# Side-chain swaps in a minibinder against a SnoaL-like domain-containing protein

The target was a bacterial SnoaL-like domain-containing protein.

Target sequence: MTAPTPARPAVVEAWHRVVEHRDLAALDALVADDAVFSSPAVFTPQEGKPKVLAYLGAALNVFDGTGFRYVEEWYGDRSAVLEFATELDGIHVNGIDLIHWNDRDQITSFKVMVRPVKGLQALIPLMAAQLSQS

Starting binder sequence: ESFMAKFLKQLNLKQLKRLRRIFRRSLKFNERLLAEARANGAPAEEIDEIAFAVELYRRYIRLTSEAIKEKERQ

Here is the predicted structure of the unmutated complex.
Amino acid sequence: MTAPTPARPAVVEAWHRVVEHRDLAALDALVADDAVFSSPAVFTPQEGKPKVLAYLGAALNVFDGTGFRYVEEWYGDRSAVLEFATELDGIHVNGIDLIHWNDRDQITSFKVMVRPVKGLQALIPLMAAQLSQS
Amino acid sequence: ESFMAKFLKQLNLKQLKRLRRIFRRSLKFNERLLAEARANGAPAEEIDEIAFAVELYRRYIRLTSEAIKEKERQ
Repeated sequence: MTAPTPARPAVVEAWHRVVEHRDLAALDALVADDAVFSSPAVFTPQEGKPKVLAYLGAALNVFDGTGFRYVEEWYGDRSAVLEFATELDGIHVNGIDLIHWNDRDQITSFKVMVRPVKGLQALIPLMAAQLSQS
Repeated sequence: ESFMAKFLKQLNLKQLKRLRRIFRRSLKFNERLLAEARANGAPAEEIDEIAFAVELYRRYIRLTSEAIKEKERQ
């Protein structure tokens, strides 16, 4: 008998489908009205669903076609850490998505941390380009 | 062709000029940071990381300026 594999929370499963399909309508439904996005580059958290959707939508576009993948996951009661890896124009990017959700299975906080420094530096102007369109 | 180059082709002239202004502001900031790091004798690796950012913004400003010229010819 082996220990059971931890079940992936429904919010995390829904998030994976959003990433896989780039489904912006599903993303809208998954995010709480008062959610907060914390960028790896900007000190000030981005408050409210419109800003969270803008940042997550921008990230989905930047990472599309880059070999983006989740490499390991950890789950709390209403939180998860999803470690990712990708490559932006030949520069390695490794980071985490720290996600919290409420008792209605809606994301209330999405925080991204990135390494190495050059990976973050490669990411910043690509995100700025995407965000300048909204 | 890089992601940025492909992305810039999708933008109109107003969007391109706005984006170039954003990149110019970022370049100016990183150039100051690089000058300060050198003046303070920062480790070579730290200087290399800031210099990488400076070169990246210079490249993107060149690409954006080329895209602007192309739109102005149309």

All structures and changes in binding described here were predicted by computation, and none was checked by measurement.

## 1. L11H

Computed binding went down sharply with L11H, and the starting design remained the running best. The binder's L11, in the loop after helix 1, had rested against the target's Q133. With histidine, the binder could not be placed reliably on the target, suggesting that a polar ring was a poor substitute for this aliphatic side chain.

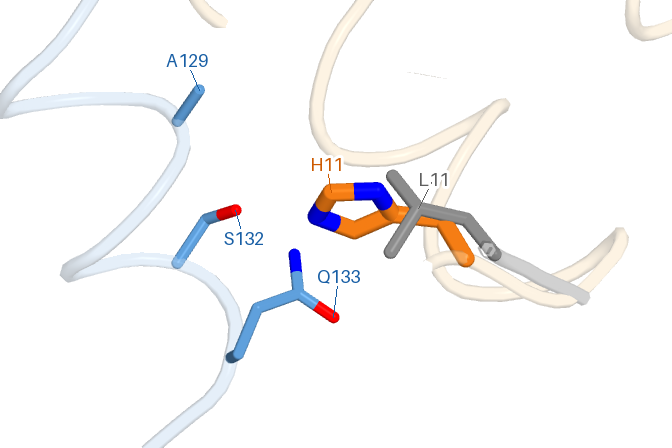
L11H overlaid on the earlier design's pose, with the old side chain in gray, the new one in orange and target residues A129, S132 and Q133 in blue. Dashes in these pictures mark polar contacts in a single prediction; the description keeps to bonds found in a majority of the models.

## 2. E49N

The swap E49N, in binder helix 3, was predicted to stabilize the complex and became the running best. Glutamate had packed against the target's V117 and made a backbone hydrogen bond to its Q121; asparagine showed only the V117 contact in this model. No added contact explained the gain, though a shorter, neutral side chain may be easier to accommodate beside a hydrophobic valine.

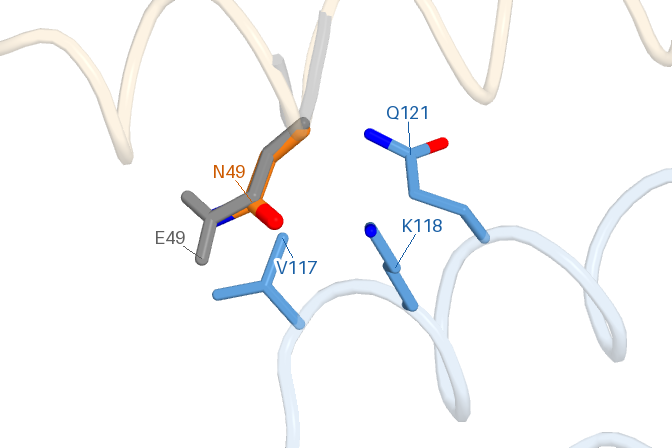
E49N with target residues V117, K118 and Q121.

## 3. K69A

K69A left computed binding about level and was not carried forward. Neither lysine nor alanine made a lasting target contact from this position late in binder helix 3, so the lost charge probably mattered little to the interface.

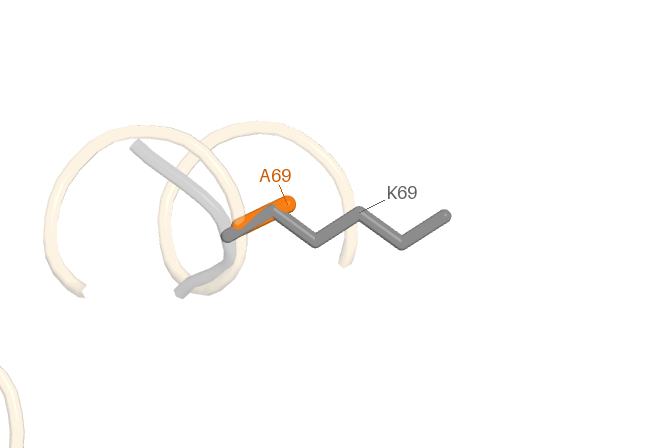
K69A, with no target residue near enough to draw.

## 4. I50A

The I50A variant was predicted neither to stabilize nor to destabilize the complex appreciably, so the running best stood. Isoleucine, in binder helix 3, had no persistent partner on the target, and alanine only grazed the target's Q121. The extra hydrophobic bulk appeared dispensable.

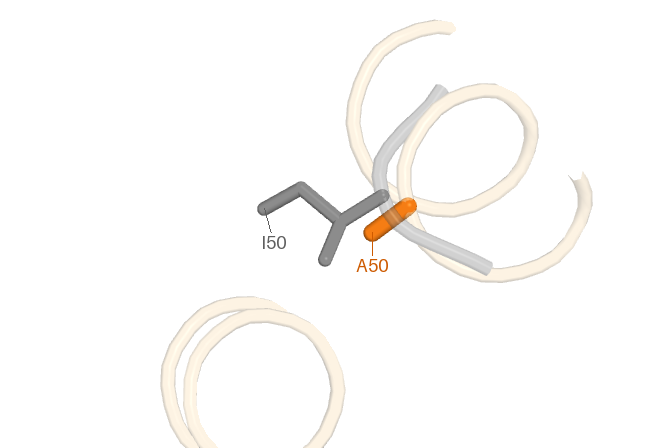
I50A, with no target residue within drawing range.

## 5. L11Y

With L11Y, computed binding went down, and leucine was retained. The binder's loop leucine had touched only the target's Q133. Tyrosine packed against target residues A129 and Q133 and hydrogen-bonded to Q130, Q133 and the backbone of A129.

Binder helix 1 also changed partners: F3 traded the target's N61 and V62 for T66 and D89, F7 gained the target's L126, and M4 lost its contact with the target's A129. The cost of fitting in a large ring may have outweighed the new hydrogen bonds.

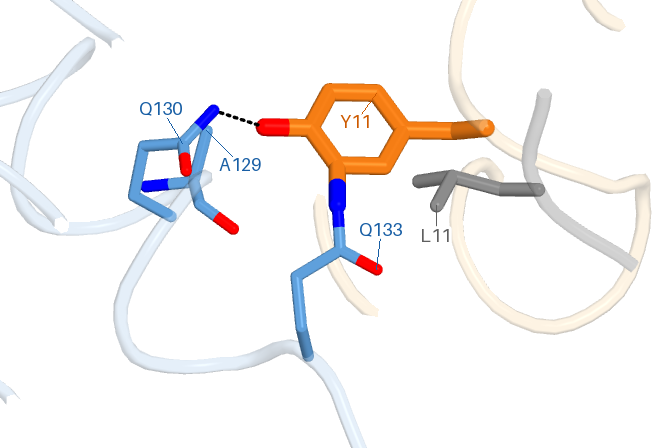
L11Y with target residues A129, Q130 and Q133.

## 6. L19Y

L19Y was predicted to destabilize the complex severely and was dropped. Leucine, in binder helix 2, had lain against the target's A129, whereas the tyrosine variant had no dependable bound arrangement. An alanine lets a neighboring helix approach closely, which may have left too little room for a long, rigid side chain.

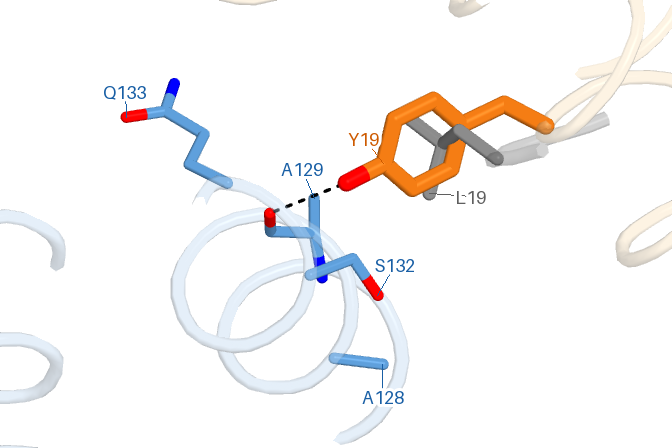
L19Y with target residues A128, A129, S132 and Q133.

## 7. S2Y

Computed binding hardly moved with S2Y, which was not kept. At the binder's N-terminal end, serine and tyrosine each just brushed the target's D89. Elsewhere, binder M4 and L19 gained target P125 and A128, respectively, and binder Q15 hydrogen-bonded to the target's Q133 backbone, while binder F3 left target N61 and V62. These changes may have offset one another.

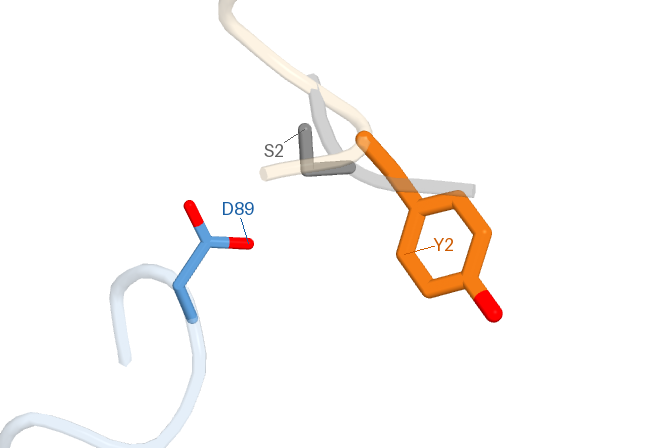
S2Y with target residue D89.

## 8. M4F

The M4F swap sent computed binding far down, so methionine stayed. From binder helix 1, methionine had reached both L126 and A129 on the target; phenylalanine met only L126. A flexible chain could probably follow the surface of the target helix in a way that a flat ring could not.

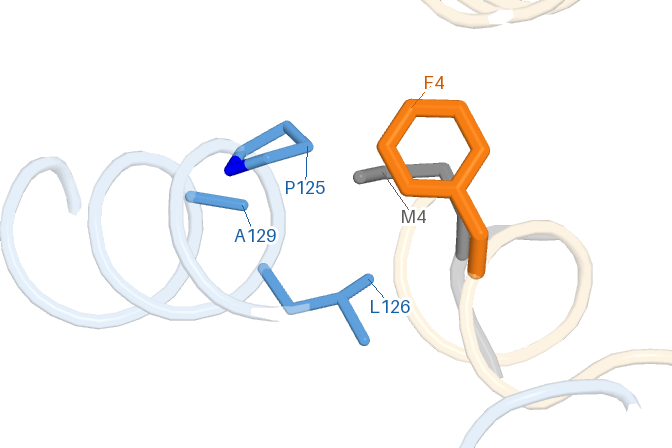
M4F with target residues P125, L126 and A129.

## 9. L19F

L19F was predicted to destabilize the complex greatly and was set aside. Phenylalanine preserved leucine's contact with the target's A129 and added S132, but binder residues M4, F7 and L11 lost target residues A129, Q130 and Q133, respectively. Since tyrosine had also fared badly, the likely problem was aromatic bulk pushing nearby parts of the binder off the target.

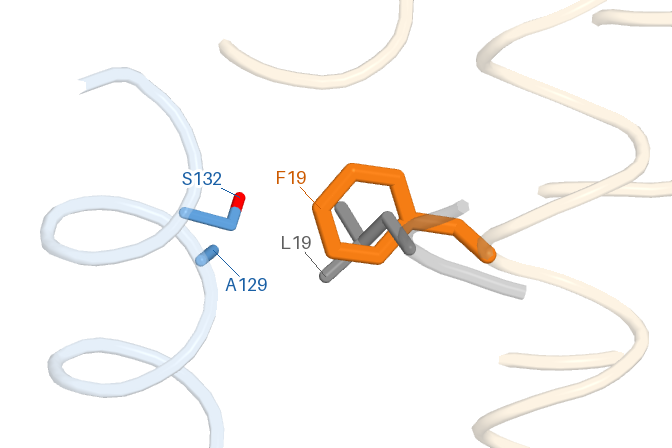
L19F with target residues A129 and S132.

## 10. Y60H

Computed binding went up with Y60H, which joined E49N in the running best. Both rings, projecting from binder helix 3, lay against the target's P125. The differences appeared in binder helix 1, where F3 moved from the target's N61 and V62 to T66 and D89, making a backbone hydrogen bond to D89, and F7 lost the target's Q133.

A smaller ring may have let the binder settle differently while still covering the proline. The F3 shift was no guarantee of a gain, since a similar one had accompanied L11Y.

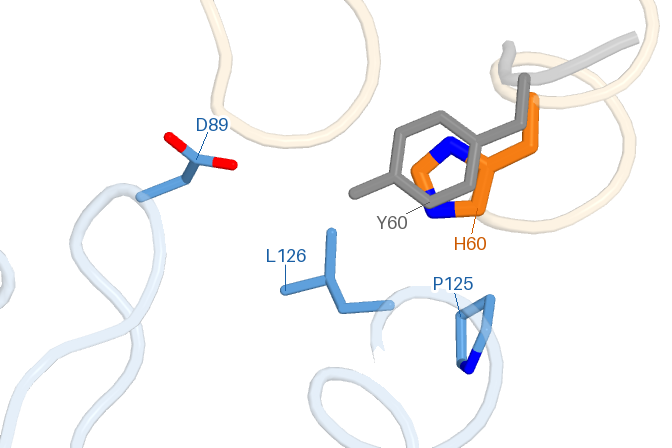
Y60H with target residues D89, P125 and L126.

## 11. L19Y

Repeated on the E49N/Y60H background, L19Y again drove computed binding steeply down and was discarded. The binder's leucine now touched both A128 and A129 of the target, and tyrosine once more gave no trustworthy placement. The change at position 60 had apparently made no room for a ring here.

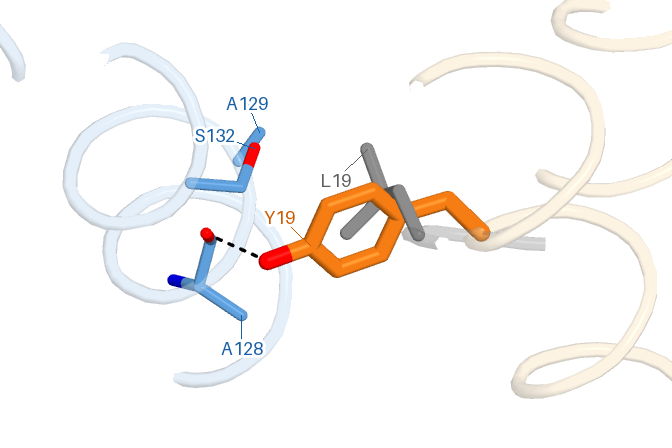
L19Y with target residues A128, A129 and S132.

## 12. N30R

The N30R swap was predicted to destabilize the complex strongly, leaving the running best unchanged. Asparagine, in binder helix 2, had no steady contact with the target, yet arginine left the binding mode uncertain. The contacts did not explain this result; a long, charged side chain might have disturbed the binder's own packing or its approach to the target.

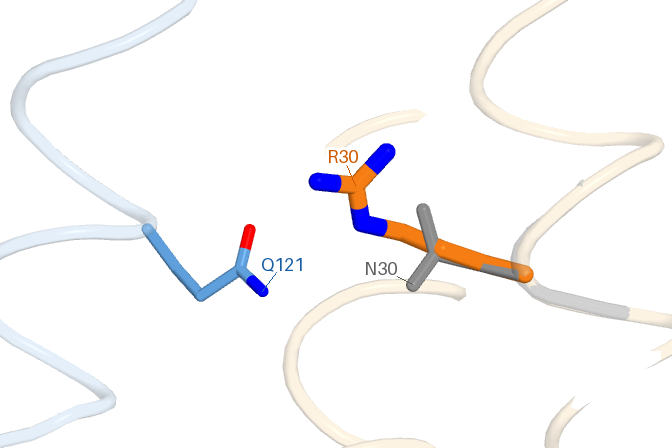
N30R overlaid on the earlier design's pose, with target residue Q121.

## 13. L11S

L11S lowered computed binding and was not adopted. The binder's loop leucine had by now packed against target residues S132 and Q133, and serine, probably too short, held neither. Binder F3 gave up the target's T66 and D89, including the hydrogen bond, for V62 and Q130. Binder F7 regained the target's Q133, evidently without making up the loss.

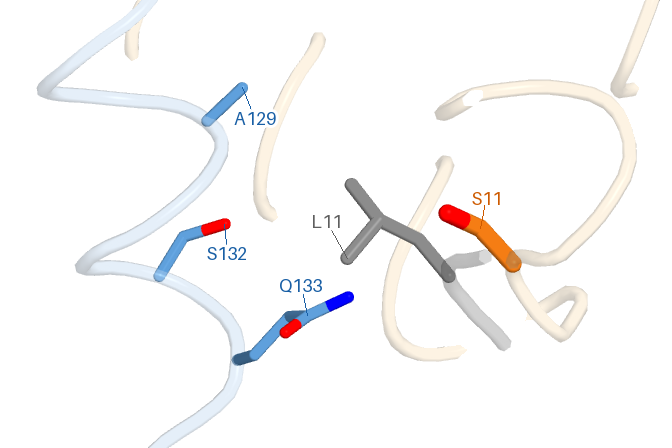
L11S with target residues A129, S132 and Q133.

## 14. F23V

Computed binding fell a long way with F23V, and phenylalanine was kept. Its ring had reached from binder helix 2 to the target's P125, while the valine variant could not be docked with confidence. Aromatic faces pair well with proline, and the short, branched valine probably lacked the reach. It may also have supported the helix less well.

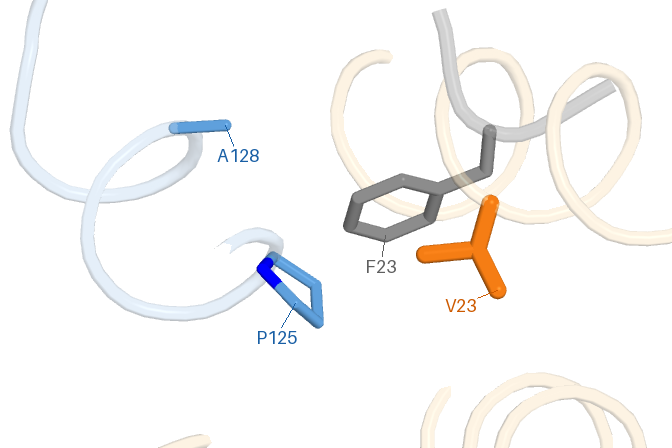
F23V with target residues P125 and A128.

## 15. Q10H

Q10H made little difference to predicted stability and was not carried forward. Glutamine, in binder helix 1, had hydrogen-bonded to the target's Q130 and Q133, whereas histidine only skimmed Q133. Those bonds seemed to contribute little, as is common when polar groups can bond to water instead.

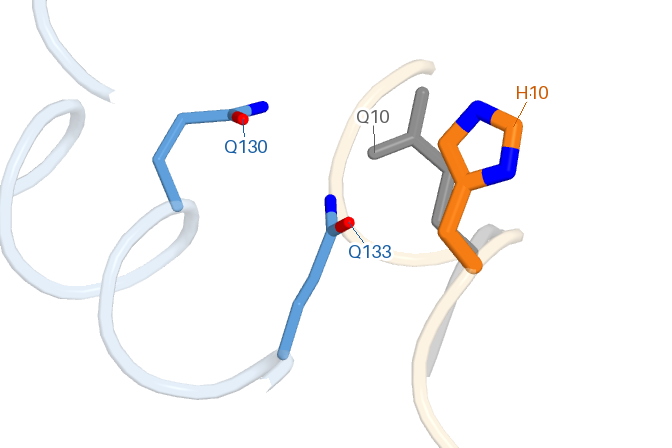
Q10H with target residues Q130 and Q133.

## 16. H60M

H60M was predicted to destabilize the complex markedly, so histidine remained. Methionine still touched the target's P125, as binder L56 now did too, but binder F3 slipped back to the target's V62, losing T66, D89 and the backbone hydrogen bond. Merely touching the proline was apparently insufficient; histidine's compact, polar ring may have positioned the binder more favorably.

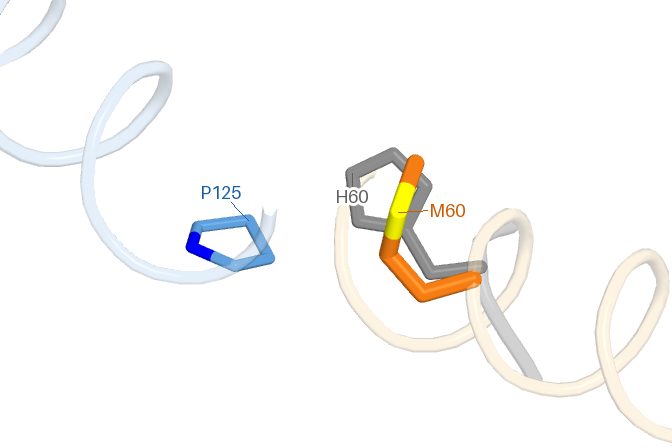
H60M with target residue P125.

## 17. F52K

With F52K, computed binding went down heavily, and the swap was rejected. Phenylalanine, in binder helix 3, had nestled against target residues I91, K118 and Q121. The lysine variant had no convincing bound position. It probably suffered both from losing a broad hydrophobic face and from bringing a positive charge near the target's K118.

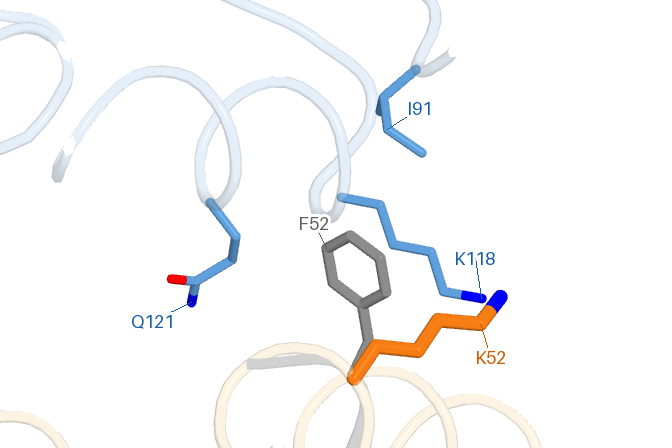
F52K overlaid on the earlier design's pose, with target residues I91, K118 and Q121.

## 18. L11A

L11A was predicted to destabilize the complex, and the running best kept leucine. Like serine, alanine lost the binder loop's contacts with target residues S132 and Q133. Binder F3 also left the target's T66 and D89, hydrogen bond included, for N61, V62 and Q130. Because alanine is nonpolar, the two swaps together pointed more to lost reach than to polarity.

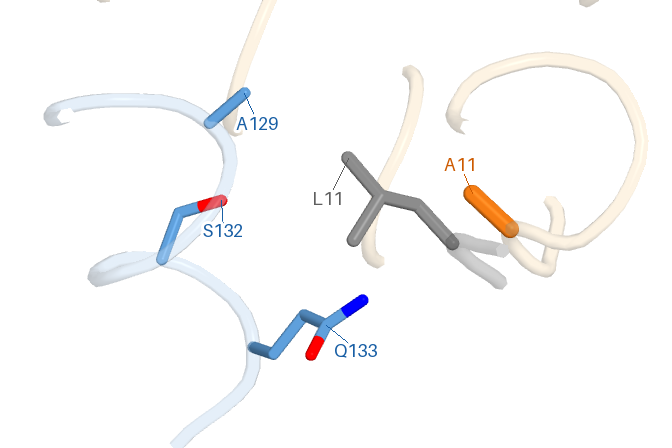
L11A with target residues A129, S132 and Q133.

## 19. F3L

F3L raised computed binding and entered the running best. Leucine, at the start of binder helix 1, preserved phenylalanine's packing against target residues T66, D89 and L126 and the backbone hydrogen bond to D89. It also reached the target's L88, suggesting that a branched aliphatic side chain fitted this partly hydrophobic patch more closely than a ring.

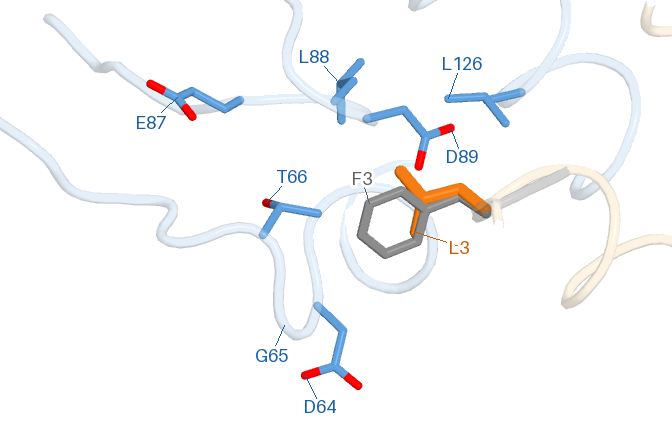
F3L with target residues D64, G65, T66, E87, L88, D89 and L126.

## The overall best design

The best design carried F3L/E49N/Y60H. Its computed binding was far above that of the start, and its interface was predicted with confidence.

Final binder sequence: ESLMAKFLKQLNLKQLKRLRRIFRRSLKFNERLLAEARANGAPAEEIDNIAFAVELYRRHIRLTSEAIKEKERQ

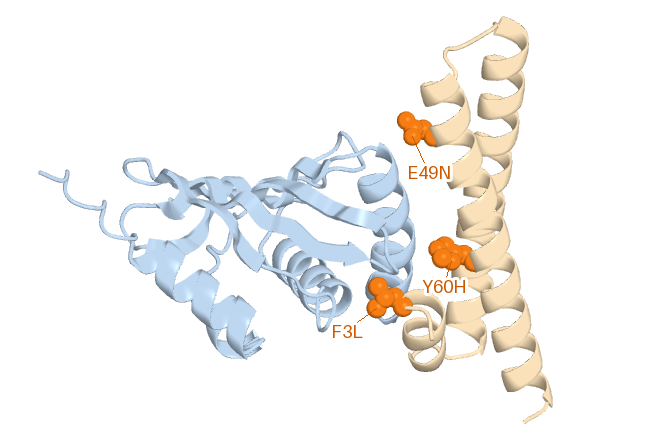
The whole final complex, with the target in pale blue, the binder in pale orange and the side chains that differ from the start as orange spheres.

## What the predictions favored

The predictions favored closely fitted nonpolar side chains along the target's helical stretch from V117 to Q133. At one end, the binder did best with flexible M4 against target P125, L126 and A129, with L19 against target A128 and A129, and with L11 against target S132 and Q133. Leucine at binder position 3 extended the interface to the target's T66, L88 and D89. Binder F7 also packed in this region but was never varied.

Binder rings F23, Y57 and H60 surrounded the target's P125, with histidine the best residue tried at position 60. At the other end, aromatic binder F52 covered target I91, K118 and Q121. Neutral N49 was preferred to glutamate beside the target's V117, and in the final model it too made the backbone hydrogen bond to Q121. Binder D48 formed a salt bridge with the target's K118, although its contribution, like that of Y57, went untested.

On the binder, the predictions argued against aromatic rings at positions 4, 11 and 19, small side chains at 11, valine at 23, arginine at 30, lysine at 52 and methionine at 60. The swaps tried at 2, 10, 50 and 69 changed little. Overall, matching the size and shape of a side chain to its site appeared to matter more for computed binding than adding hydrogen bonds.